Student: I'm studying a nanobody aimed at a YbaB/EbfC-family DNA-binding protein from Pilimelia.
Target sequence: MRSSGGRDADRALAARVDGTYARFQRIREGAEALRRELSSLRVSVSSPDACVRATVDARGRLVDLHLDGSRCVGIDPAILARLITATVGEAAAQATAQVRSHVAAQLPESPAAPDLLADGDASGLLGRYAPGGPHSAGGRP
Starting nanobody: DVQLQASGGGSVQAGGSLRLSCVASQNDLDDFILGWYRQVPGSQRERVALIYQDKTSYAGSVEGRFTISRDNAKNSIYLQMNNLKPEDSAVYYCRAEKSGDYWGQGTQVTVSS

The predicted pose of the binder on its target:
Amino acid sequence: MRSSGGRDADRALAARVDGTYARFQRIREGAEALRRELSSLRVSVSSPDACVRATVDARGRLVDLHLDGSRCVGIDPAILARLITATVGEAAAQATAQVRSHVAAQLPESPAAPDLLADGDASGLLGRYAPGGPHSAGGRP
Amino acid sequence: DVQLQASGGGSVQAGGSLRLSCVASQNDLDDFILGWYRQVPGSQRERVALIYQDKTSYAGSVEGRFTISRDNAKNSIYLQMNNLKPEDSAVYYCRAEKSGDYWGQGTQVTVSS
């Protein structure tokens, strides 16, 4: 009588499915935590004399620019434009570094994370790989 | 990576002159914002003079007295300081900025009344 063998095989399959589902749920939770952290990320950098301060978001998008009126007096507009560009660029570079740090903390075993961040659009990363939602309809490698 | 070596500081009486020099390890300086900053201990670093291509800018406190220039053949930038005042006493730092931000080690200027 081999009915217990059938129930053992069914229990083993259910355990593998549960383990796979738990793994996908941990990935989803990590991705959701990462998205929340990145959506609130703000990086500010000042020029050396504090004439310019730029603030960017996780995508490197400029969200605030402050020019100190007293410290910026007498700067040629072409030089000021270059100083602003340089300050914004440094803020964006620091934001990229912080995004990579957050990705490493939440998705430490993903070899694709550095490549996916090459475009600087961290918010798109997680939408393509989110498990278990309505739009994860059965994609299997 | 750009290395900058600043020199030319020293002690001078008020009304005197000094010329600061900063030698860069890289030849192609045209795309850099080049300049001089100064700092008194405990204070914020102050912009003194900047040069970018053919444009210059000066802090109001030094305009008419200081002149920034560069010599591409020598990979150098200069600050000619005339009619020096005691309030010009500081450590002077040269800077080059493009895709990275590079600073000289500083040179002390002391102006006695």
């Amino acid at each position: 009588m081999r009915s217990s063998g059938g129930r053992d095989a069914d229990r083993a399959l259910a355990a593998r499915v549960d383990g796979t589902y738990a793994r996908f749920q941990r990935i989803r939770e990590g991705a959701e935590a990462l998205r929340r952290e990145l959506s609130s990320l703000r990086v500010s950098v000042s020029s050396p004399d504090a004439c310019v301060r730029a603030t960017v978001d996780a995508r490197g998008r400029l969200v605030d620019l402050h020019l100190d009126g007293s410290r910026c007096v007498g700067i040629d507009p072409a030089i000021l434009a270059r100083l602003i560009t340089a300050t914004v660029g440094e803020a964006a570079a620091q934001a990229t570094a912080q995004v990579r740090s957050h990705v490493a903390a939440q998705l430490p075993e993903s070899p694709a994370a550095p490549d996916l961040l090459a475009d600087g659009d961290a918010s798109g990363l997680l939408g393509r790989y989110a498990p278990g939602g309505p739009h994860s309809a059965g994609g299997r490698p | 990576d750009v290395q900058l070596q600043a020199s030319g500081g020293g002690s001078v009486q008020a009304g005197g002159s000094l010329r600061l020099s900063c030698v860069a390890s890289q030849n192609d300086l045209d795309d850099f914002i080049l300049g001089w900053y100064r700092q008194v201990p405990g204070s914020q670093r102050e912009r003194v003079a900047l040069i970018y291509q053919d444009k210059t800018s000066y802090a109001g406190s030094v305009e008419g007295r200081f002149t920034i220039s560069r010599d591409n053949a020598k990979n150098s930038i200069y600050l000619q300081m005339n009619n020096l005042k005691p309030e010009d006493s500081a450590v002077y730092y040269c800077r080059a900025e493009k895709s990275g931000d590079y600073w000289g080690q500083g040179t002390q200027v002391t102006v006695s009344s």
What is this target, and where does the nanobody sit on it?

Tutor: It belongs to a family of small bacterial proteins that associate with DNA, and the sequence may be only one domain. The site combines a helix face, with Ile79, Arg82, Leu83 and Ala86, and nearby loops carrying Pro48, Asp49, Val73, Ile75 and Asp76. It is partly greasy and partly charged. Everything said here about binding, structures and outcomes alike, comes from computed models and not from measurements.

Student: Which nanobody residues meet that site at the start?

Tutor: Numbering simply runs along the chain. In CDR1, Ile33 lies against target Arg82 and Leu83. In CDR2, Leu50 and Tyr52 cover Ile79, Lys55 sits by Asp76, and the Ser57 side chain hydrogen-bonds to Asp76's backbone. In CDR3, Arg95 rests on Pro48 and Glu97 forms a salt bridge with Arg82. From the framework, Arg47 pairs with Asp49, while Tyr37 and Trp103 touch Pro48. This is our first working design.

Student: How's binding affected by serine 57 to leucine together with aspartate 101 to glutamate?

Tutor: Negatively, and by a large predicted margin, so the working design stays as it is. Ser57 in CDR2 had its hydrogen bond to Asp76's backbone; Asp101 in CDR3 only grazed Pro48. The model can't place the variant reliably, so there are no new contacts to read. Leucine has no polar group to replace serine's hydrogen bond, which may contribute, but the two substitutions aren't separated.

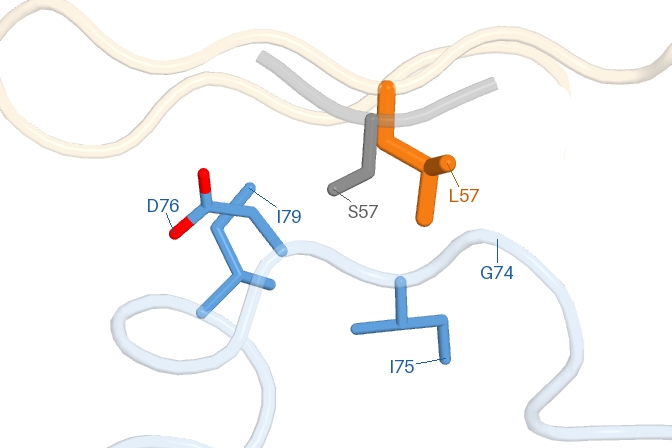
Serine 57 to leucine near target Gly74, Ile75, Asp76 and Ile79, with the old side chain gray, the new one orange and the target blue. Throughout, dashed lines are the polar contacts of just the one model drawn; the text follows the consensus of the predictions, so the two can differ.

Student: Does leucine 50 to tyrosine, with tyrosine 58 to phenylalanine, reduce the binder's predicted affinity for the target?

Tutor: Yes, the prediction is that it reduces it, and the working design is kept. Both residues are in CDR2. Leu50 lay against Ile79, and Tyr58 made only marginal contact with Gly74. The variant's placement is uncertain, so the contacts can't say which substitution does the harm.

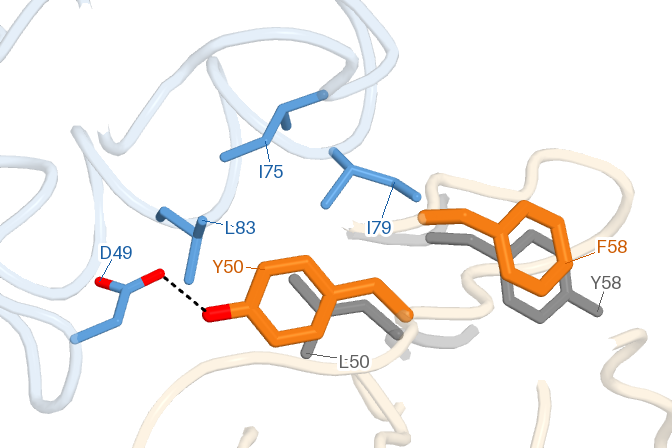
Leucine 50 to tyrosine and tyrosine 58 to phenylalanine, beside target Asp49, Ile75, Ile79 and Leu83.

Student: Suppose leucine 50 to alanine and arginine 95 to glutamate were present. Would this binder become a poorer binder of the target?

Tutor: Yes, a much poorer one, as modelled; the working design is unchanged. Leu50 covered Ile79 and Arg95 rested on Pro48. Neither replacement gets a dependable position. Alanine is much smaller than leucine and would probably cover less of Ile79, though the reversed charge at position 95 could matter as well.

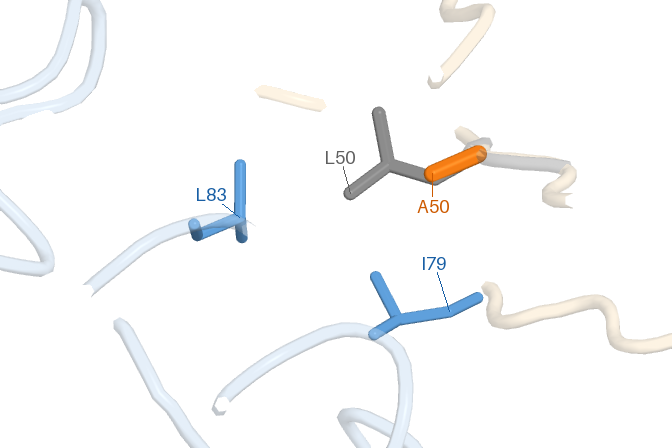
Leucine 50 to alanine near target Ile79 and Leu83, with the variant laid onto the earlier design's pose.

Student: How would you describe the impact of leucine 50 to phenylalanine, on its own, on binding?

Tutor: Negative, most likely, so Leu50 stays. This variant isolates position 50, so the predicted loss belongs to this substitution. Leucine touched Ile79; phenylalanine is also greasy, but bulkier and flat. Perhaps the ring suits the space less well here, but without a trustworthy pose the contacts don't settle it.

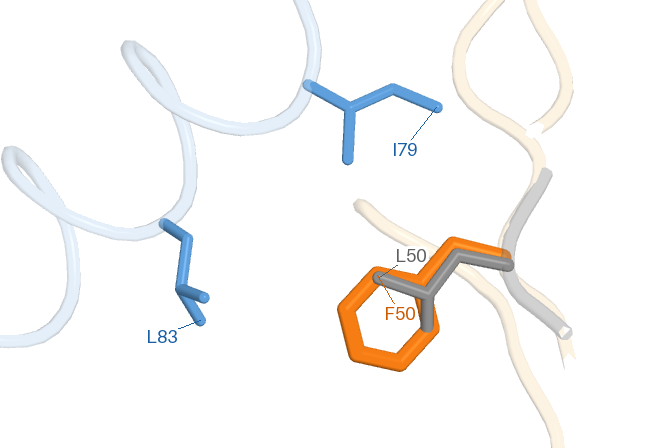
Leucine 50 to phenylalanine, with target Ile79 and Leu83.

Student: How would serine 57 to valine change the binder's engagement with the target?

Tutor: It weakens engagement, according to the prediction, and Ser57 is retained. This is a single substitution too, so the result is valine's own. The serine side chain hydrogen-bonded to the backbone of Asp76. Valine can't form that bond, which is a likely reason for the drop, although the new pose is too uncertain to show what replaces it.

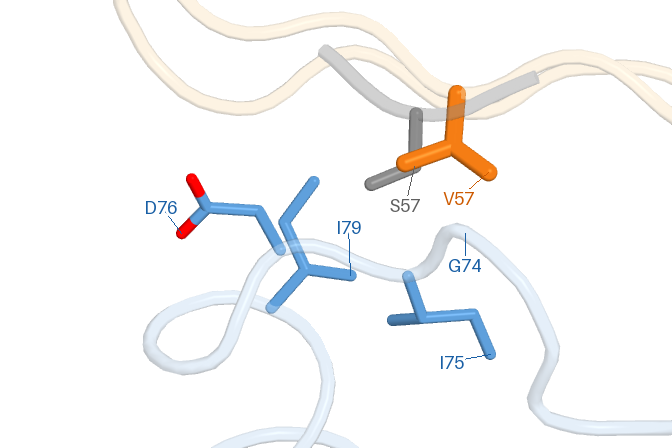
Serine 57 to valine, facing target Gly74, Ile75, Asp76 and Ile79.

Student: Is the variant with isoleucine 33 to phenylalanine, arginine 95 to glycine and aspartate 101 to glutamate worth synthesizing if I'm after a stronger predicted binder?

Tutor: No, it is predicted to be far worse, and the working design stands. Ile33 sat against Arg82 and Leu83, Arg95 against Pro48, and Asp101 had only a light touch on Pro48. None of the three new side chains is placed with confidence. Glycine has no side chain with which to cover Pro48, but blame can't be divided among three simultaneous substitutions.

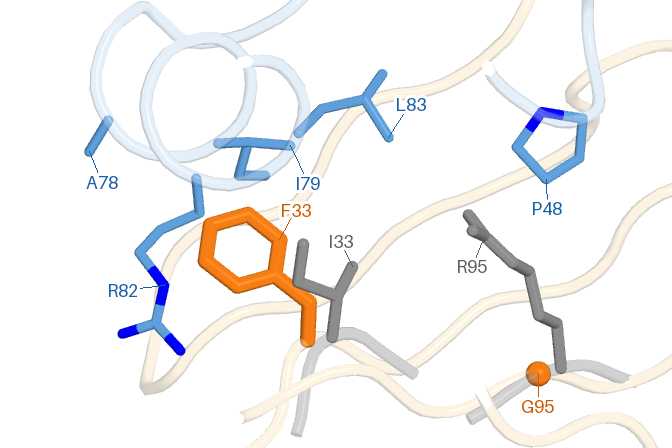
Isoleucine 33 to phenylalanine and arginine 95 to glycine, around target Pro48, Ala78, Ile79, Arg82 and Leu83.

Student: How's binding affected by isoleucine 33 to alanine plus serine 57 to asparagine?

Tutor: Negatively, by prediction, and neither substitution is carried forward. Ile33 covered Arg82 and Leu83, and Ser57 held its hydrogen bond to Asp76's backbone. The variant's contacts are unresolved. Alanine offers less greasy surface to Leu83, a plausible part of the loss, while asparagine's share remains unknown.

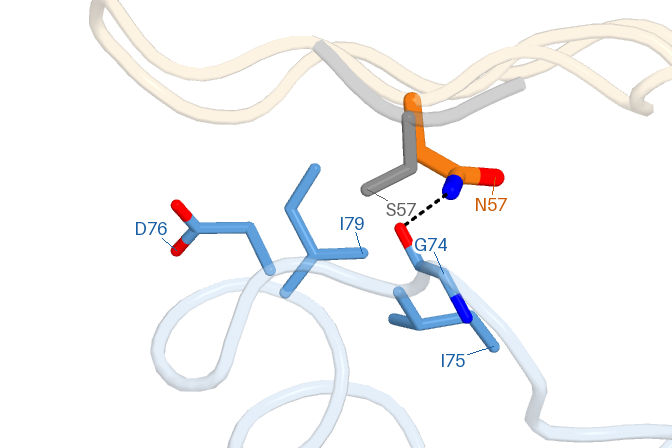
Serine 57 to asparagine, with target Gly74, Ile75, Asp76 and Ile79.

Student: Does serine 57 to threonine, with aspartate 101 to proline, reduce the binder's predicted affinity for the target?

Tutor: No, it is predicted to raise it, and this variant becomes the working design. Thr57 keeps the side-chain hydrogen bond to Asp76's backbone and adds contact with Ile75. Pro101 leaves its faint touch on Pro48 and now rests against Glu90. Arg47 loses a hydrogen bond to Val73's backbone. Threonine's extra methyl group probably accounts for the Ile75 contact, but the gain can't be assigned to either substitution alone.

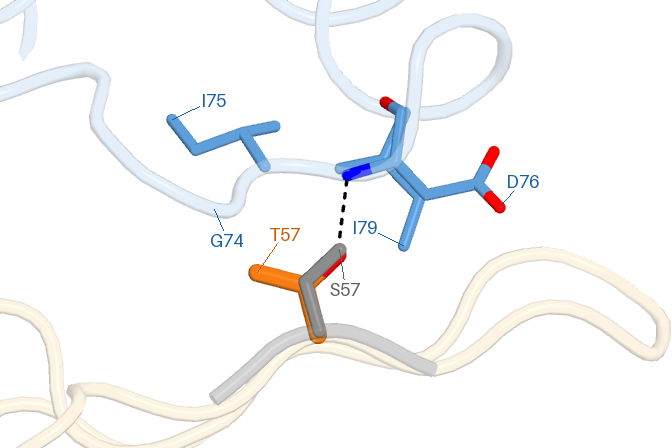
Serine 57 to threonine near target Gly74, Ile75, Asp76 and Ile79.

Student: Suppose isoleucine 33 to valine, threonine 57 to asparagine and arginine 95 to lysine were present. Would this binder become a poorer binder of the target?

Tutor: Yes, a poorer one is expected, so the threonine 57 and proline 101 design remains the reference. Val33 keeps the contacts with Arg82 and Leu83. Asn57 still touches Ile75, but its hydrogen bond moves from Asp76's backbone to Gly74's. Lys95 has only a weak hold on Pro48 and Leu83, and Leu50 loses Leu83. The loss of established contacts fits the result, without identifying one culprit.

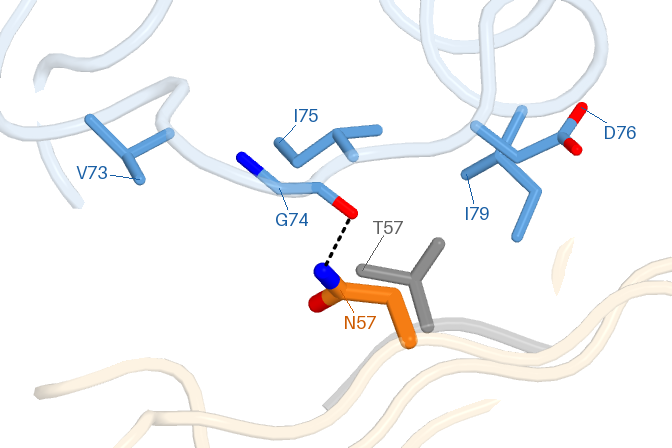
Threonine 57 to asparagine, with target Val73, Gly74, Ile75, Asp76 and Ile79.

Student: How would you describe the impact of tyrosine 52 to asparagine on binding?

Tutor: Negative, most likely, and Tyr52 stays. From CDR2, tyrosine lay across Ile79 and Arg82. Asparagine still reaches Ile79 and hydrogen-bonds to Arg82, and the binder's Arg45 gains contact with Pro48. Even so, the variant is predicted to do worse. Asparagine lacks an aromatic ring, and the new polar contact may not make up for that lost surface.

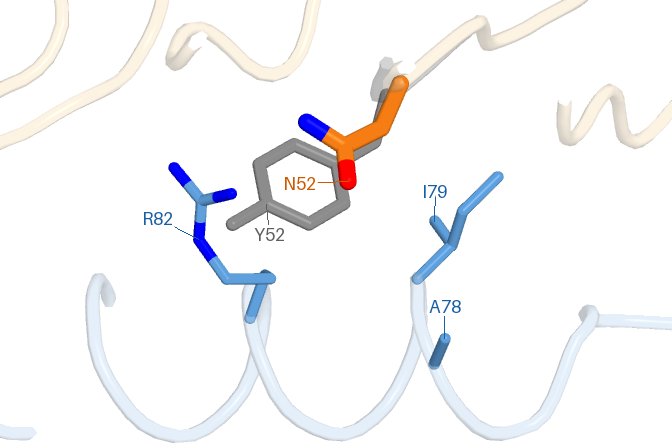
Tyrosine 52 to asparagine, beside target Ala78, Ile79 and Arg82.

Student: How would threonine 57 to arginine, along with serine 99 to glycine, change the binder's engagement with the target?

Tutor: It weakens engagement severely in the predictions, and the working design is unaltered. Thr57 touched Ile75 and hydrogen-bonded to Asp76's backbone; Ser99, in CDR3, had no stable contact. The variant can't be positioned with confidence. Arginine is far larger than threonine and may not fit in its place, though the glycine could also contribute.

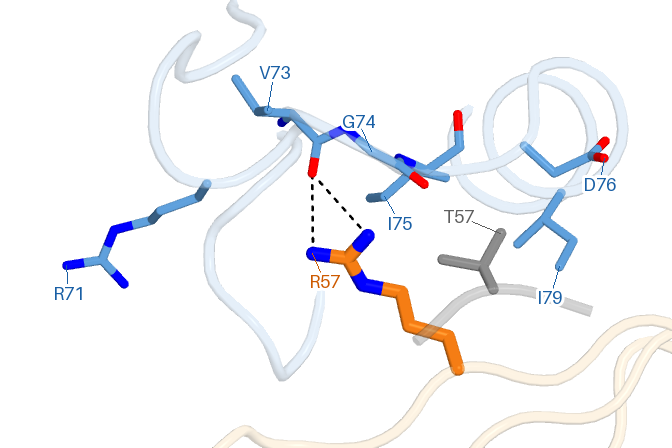
Threonine 57 to arginine, near target Arg71, Val73, Gly74, Ile75, Asp76 and Ile79.

Student: Is the variant with leucine 50 to phenylalanine, lysine 55 to arginine and proline 101 to arginine worth synthesizing if I'm after a stronger predicted binder?

Tutor: No, it is predicted to be a weaker one, so Leu50, Lys55 and Pro101 stay. Phe50 keeps Ile79 but loses Leu83. Arg55 forms a salt bridge with Asp76 and touches Ala78, giving up Ile79. Arg101 stays against Glu90, and Thr57 and Arg45 gain contacts. That is a respectable list, and the contacts don't explain the lower ranking. It shows that an added salt bridge doesn't guarantee a better prediction.

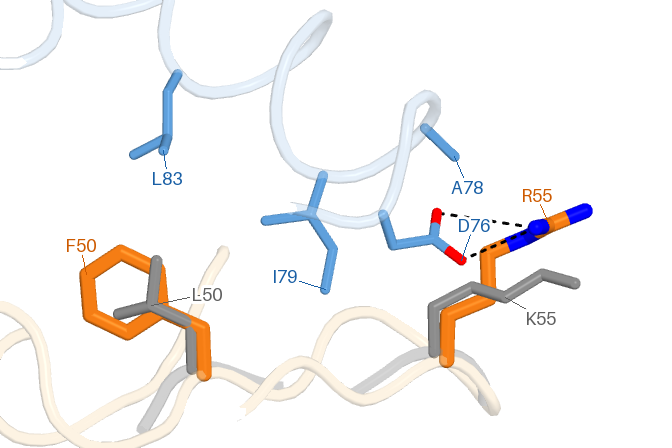
Lysine 55 to arginine and leucine 50 to phenylalanine, with target Asp76, Ala78, Ile79 and Leu83.

Student: How's binding affected by isoleucine 33 to leucine together with tyrosine 52 to tryptophan?

Tutor: Positively, by prediction, and both enter the working design. Leu33 keeps Arg82 and Leu83. Trp52 holds Ile79 and Arg82 and adds Ala78, while Leu50 loses Leu83. Tryptophan's larger aromatic surface probably explains the extra contact, but the overall gain belongs to the pair.

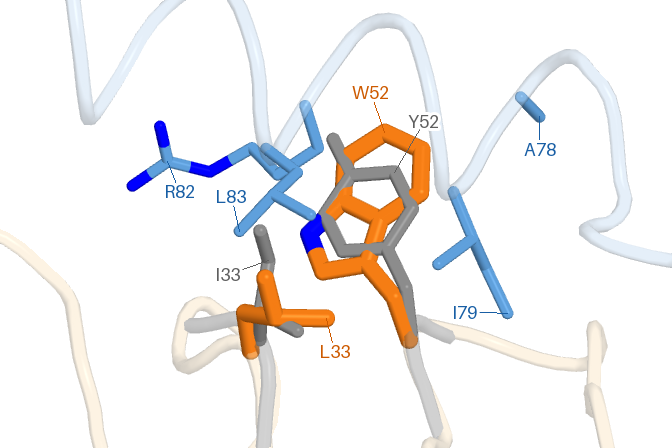
Tyrosine 52 to tryptophan and isoleucine 33 to leucine, around target Ala78, Ile79, Arg82 and Leu83.

Student: Does the combination of leucine 33 to alanine, threonine 57 to arginine and glutamate 97 to lysine reduce the binder's predicted affinity for the target?

Tutor: Yes, it is predicted to reduce it greatly, and the working design holds. Leu33 covered Arg82 and Leu83, Thr57 had Ile75 and the Asp76 backbone, and Glu97 lay against Ala86. No reliable contacts emerge for the replacements. Lysine puts positive charge in the neighbourhood of Arg82, which may be unfavorable, but three substitutions are entangled.

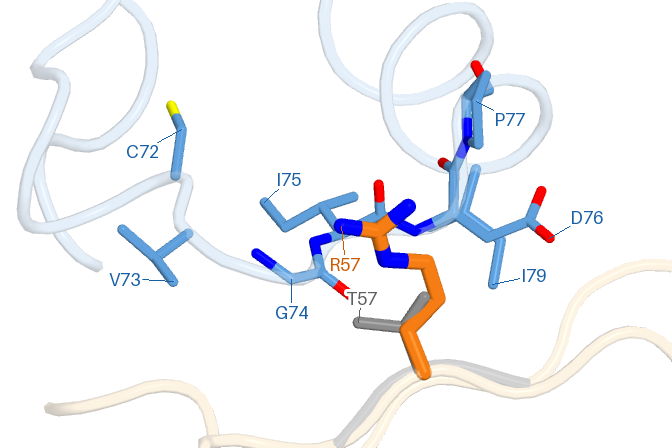
Threonine 57 to arginine, laid onto the earlier design's pose, with target Cys72, Val73, Gly74, Ile75, Asp76, Pro77 and Ile79.

Student: Suppose only arginine 95 to asparagine were present. Would this binder become a poorer binder of the target?

Tutor: No, a better one, according to the model, and Asn95 joins the working design. As a lone substitution, it earns the credit. Surprisingly, Arg95's contact with Pro48 disappears and Asn95 makes no lasting one. Instead Glu97 moves onto Pro48 and Ser99 onto Gly89, while Lys98 loses a backbone hydrogen bond to Arg82. Perhaps a shorter, uncharged side chain lets its CDR3 neighbours settle better.

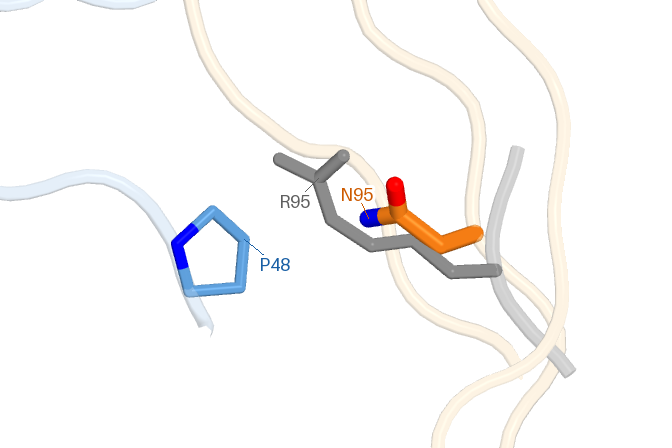
Arginine 95 to asparagine, beside target Pro48.

Student: How would you describe the impact of leucine 50 to tyrosine, asparagine 95 to threonine and glutamate 97 to aspartate on binding?

Tutor: Positive, most likely, and all three are carried forward. Tyr50 touches both Ile79 and Leu83, where leucine had only Ile79. Thr95, like Asn95, has no firm contact, and Asp97 trades Pro48 for slight contact with Leu83 and Ala86. Elsewhere, Tyr37 gains a hydrogen bond to Asp49's backbone and Pro101 reaches Pro48. Tyrosine at 50 fared worse earlier, alongside phenylalanine 58 in a different background, so its value may depend on its surroundings.

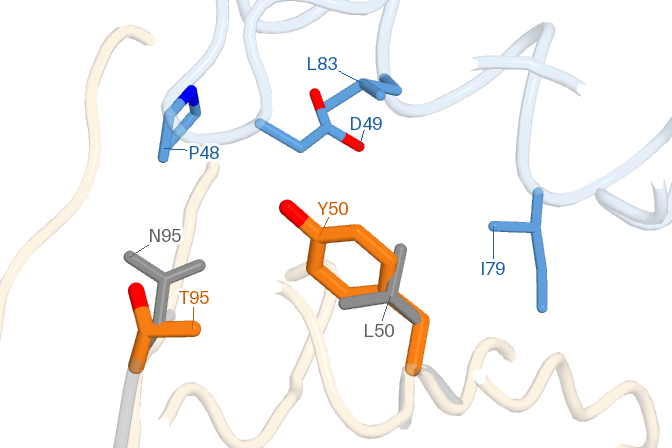
Leucine 50 to tyrosine and asparagine 95 to threonine, with target Pro48, Asp49, Ile79 and Leu83.

Student: How would tyrosine 50 to phenylalanine, with aspartate 97 to methionine, change the binder's engagement with the target?

Tutor: It weakens engagement, as predicted, so Tyr50 and Asp97 stay. Phe50 keeps Ile79 but loses Leu83. Met97 sits more firmly on Leu83 and Ala86, and Gln44 gains a hydrogen bond to Arg71. Against that, Tyr37 loses its bond to Asp49's backbone, Ser99 leaves Gly89, and Pro101 swaps Pro48 for Glu90. The lost contacts may outweigh the gains, but the two substitutions aren't separated.

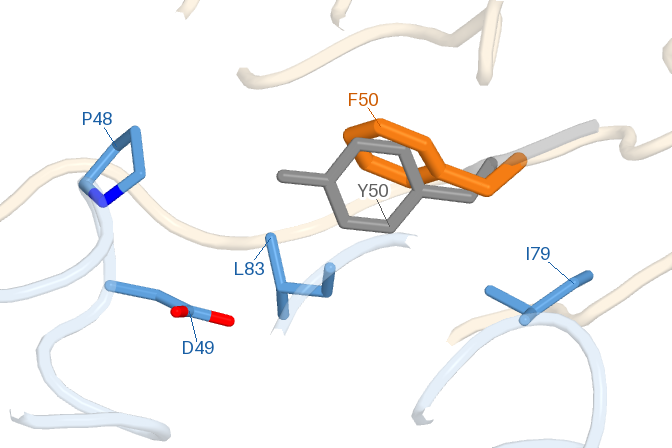
Tyrosine 50 to phenylalanine, near target Pro48, Asp49, Ile79 and Leu83.

Student: Which design is the overall best, then?

Tutor: The one with Leu33, Tyr50, Trp52, Thr57, Thr95, Asp97 and Pro101. It is predicted to bind far better than the starting nanobody.
Best design: DVQLQASGGGSVQAGGSLRLSCVASQNDLDDFLLGWYRQVPGSQRERVAYIWQDKTTYAGSVEGRFTISRDNAKNSIYLQMNNLKPEDSAVYYCTADKSGPYWGQGTQVTVSS

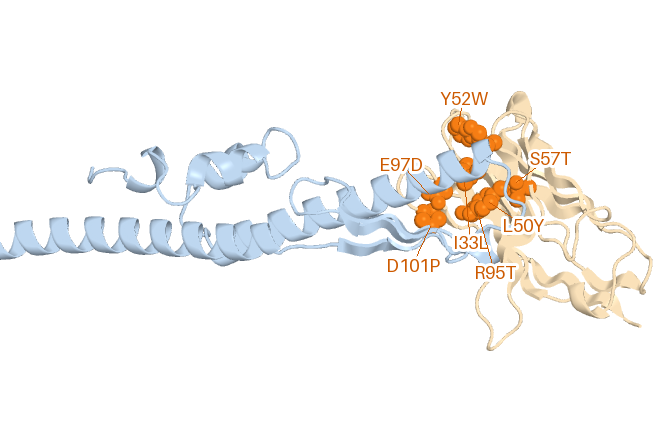
The whole complex, with the target pale blue, the binder pale orange and the side chains that differ from the start shown as orange spheres.

Student: What does this target want from a binder?

Tutor: The predictions favor greasy and aromatic cover over the helix, with well-placed polar contacts at the loops. At 52, a broad aromatic suits Ile79 and Arg82: asparagine alone is predicted to do worse, while tryptophan comes with a predicted improvement together with Leu33. At 33, a branched greasy residue such as leucine fits Leu83 and Arg82; alanine and phenylalanine appear only in losing combinations.

Position 57 needs a small side chain with a hydroxyl, to bond with Asp76's backbone. Threonine also touches Ile75. Valine alone is predicted to do worse, and leucine, asparagine and arginine all sit in losing variants. At 50, tyrosine works in the best design, but avoid phenylalanine, which falls short in the predictions alone and in two combinations.

In CDR3, a short, uncharged polar residue is favored at 95, with asparagine's predicted benefit over arginine the clearest evidence. More tentatively, keep an acid at 97 and proline at 101. Keep the framework anchors too: Arg47 paired with Asp49, and Tyr37 and Trp103 against Pro48. They were never varied, so their importance is inferred from contacts alone.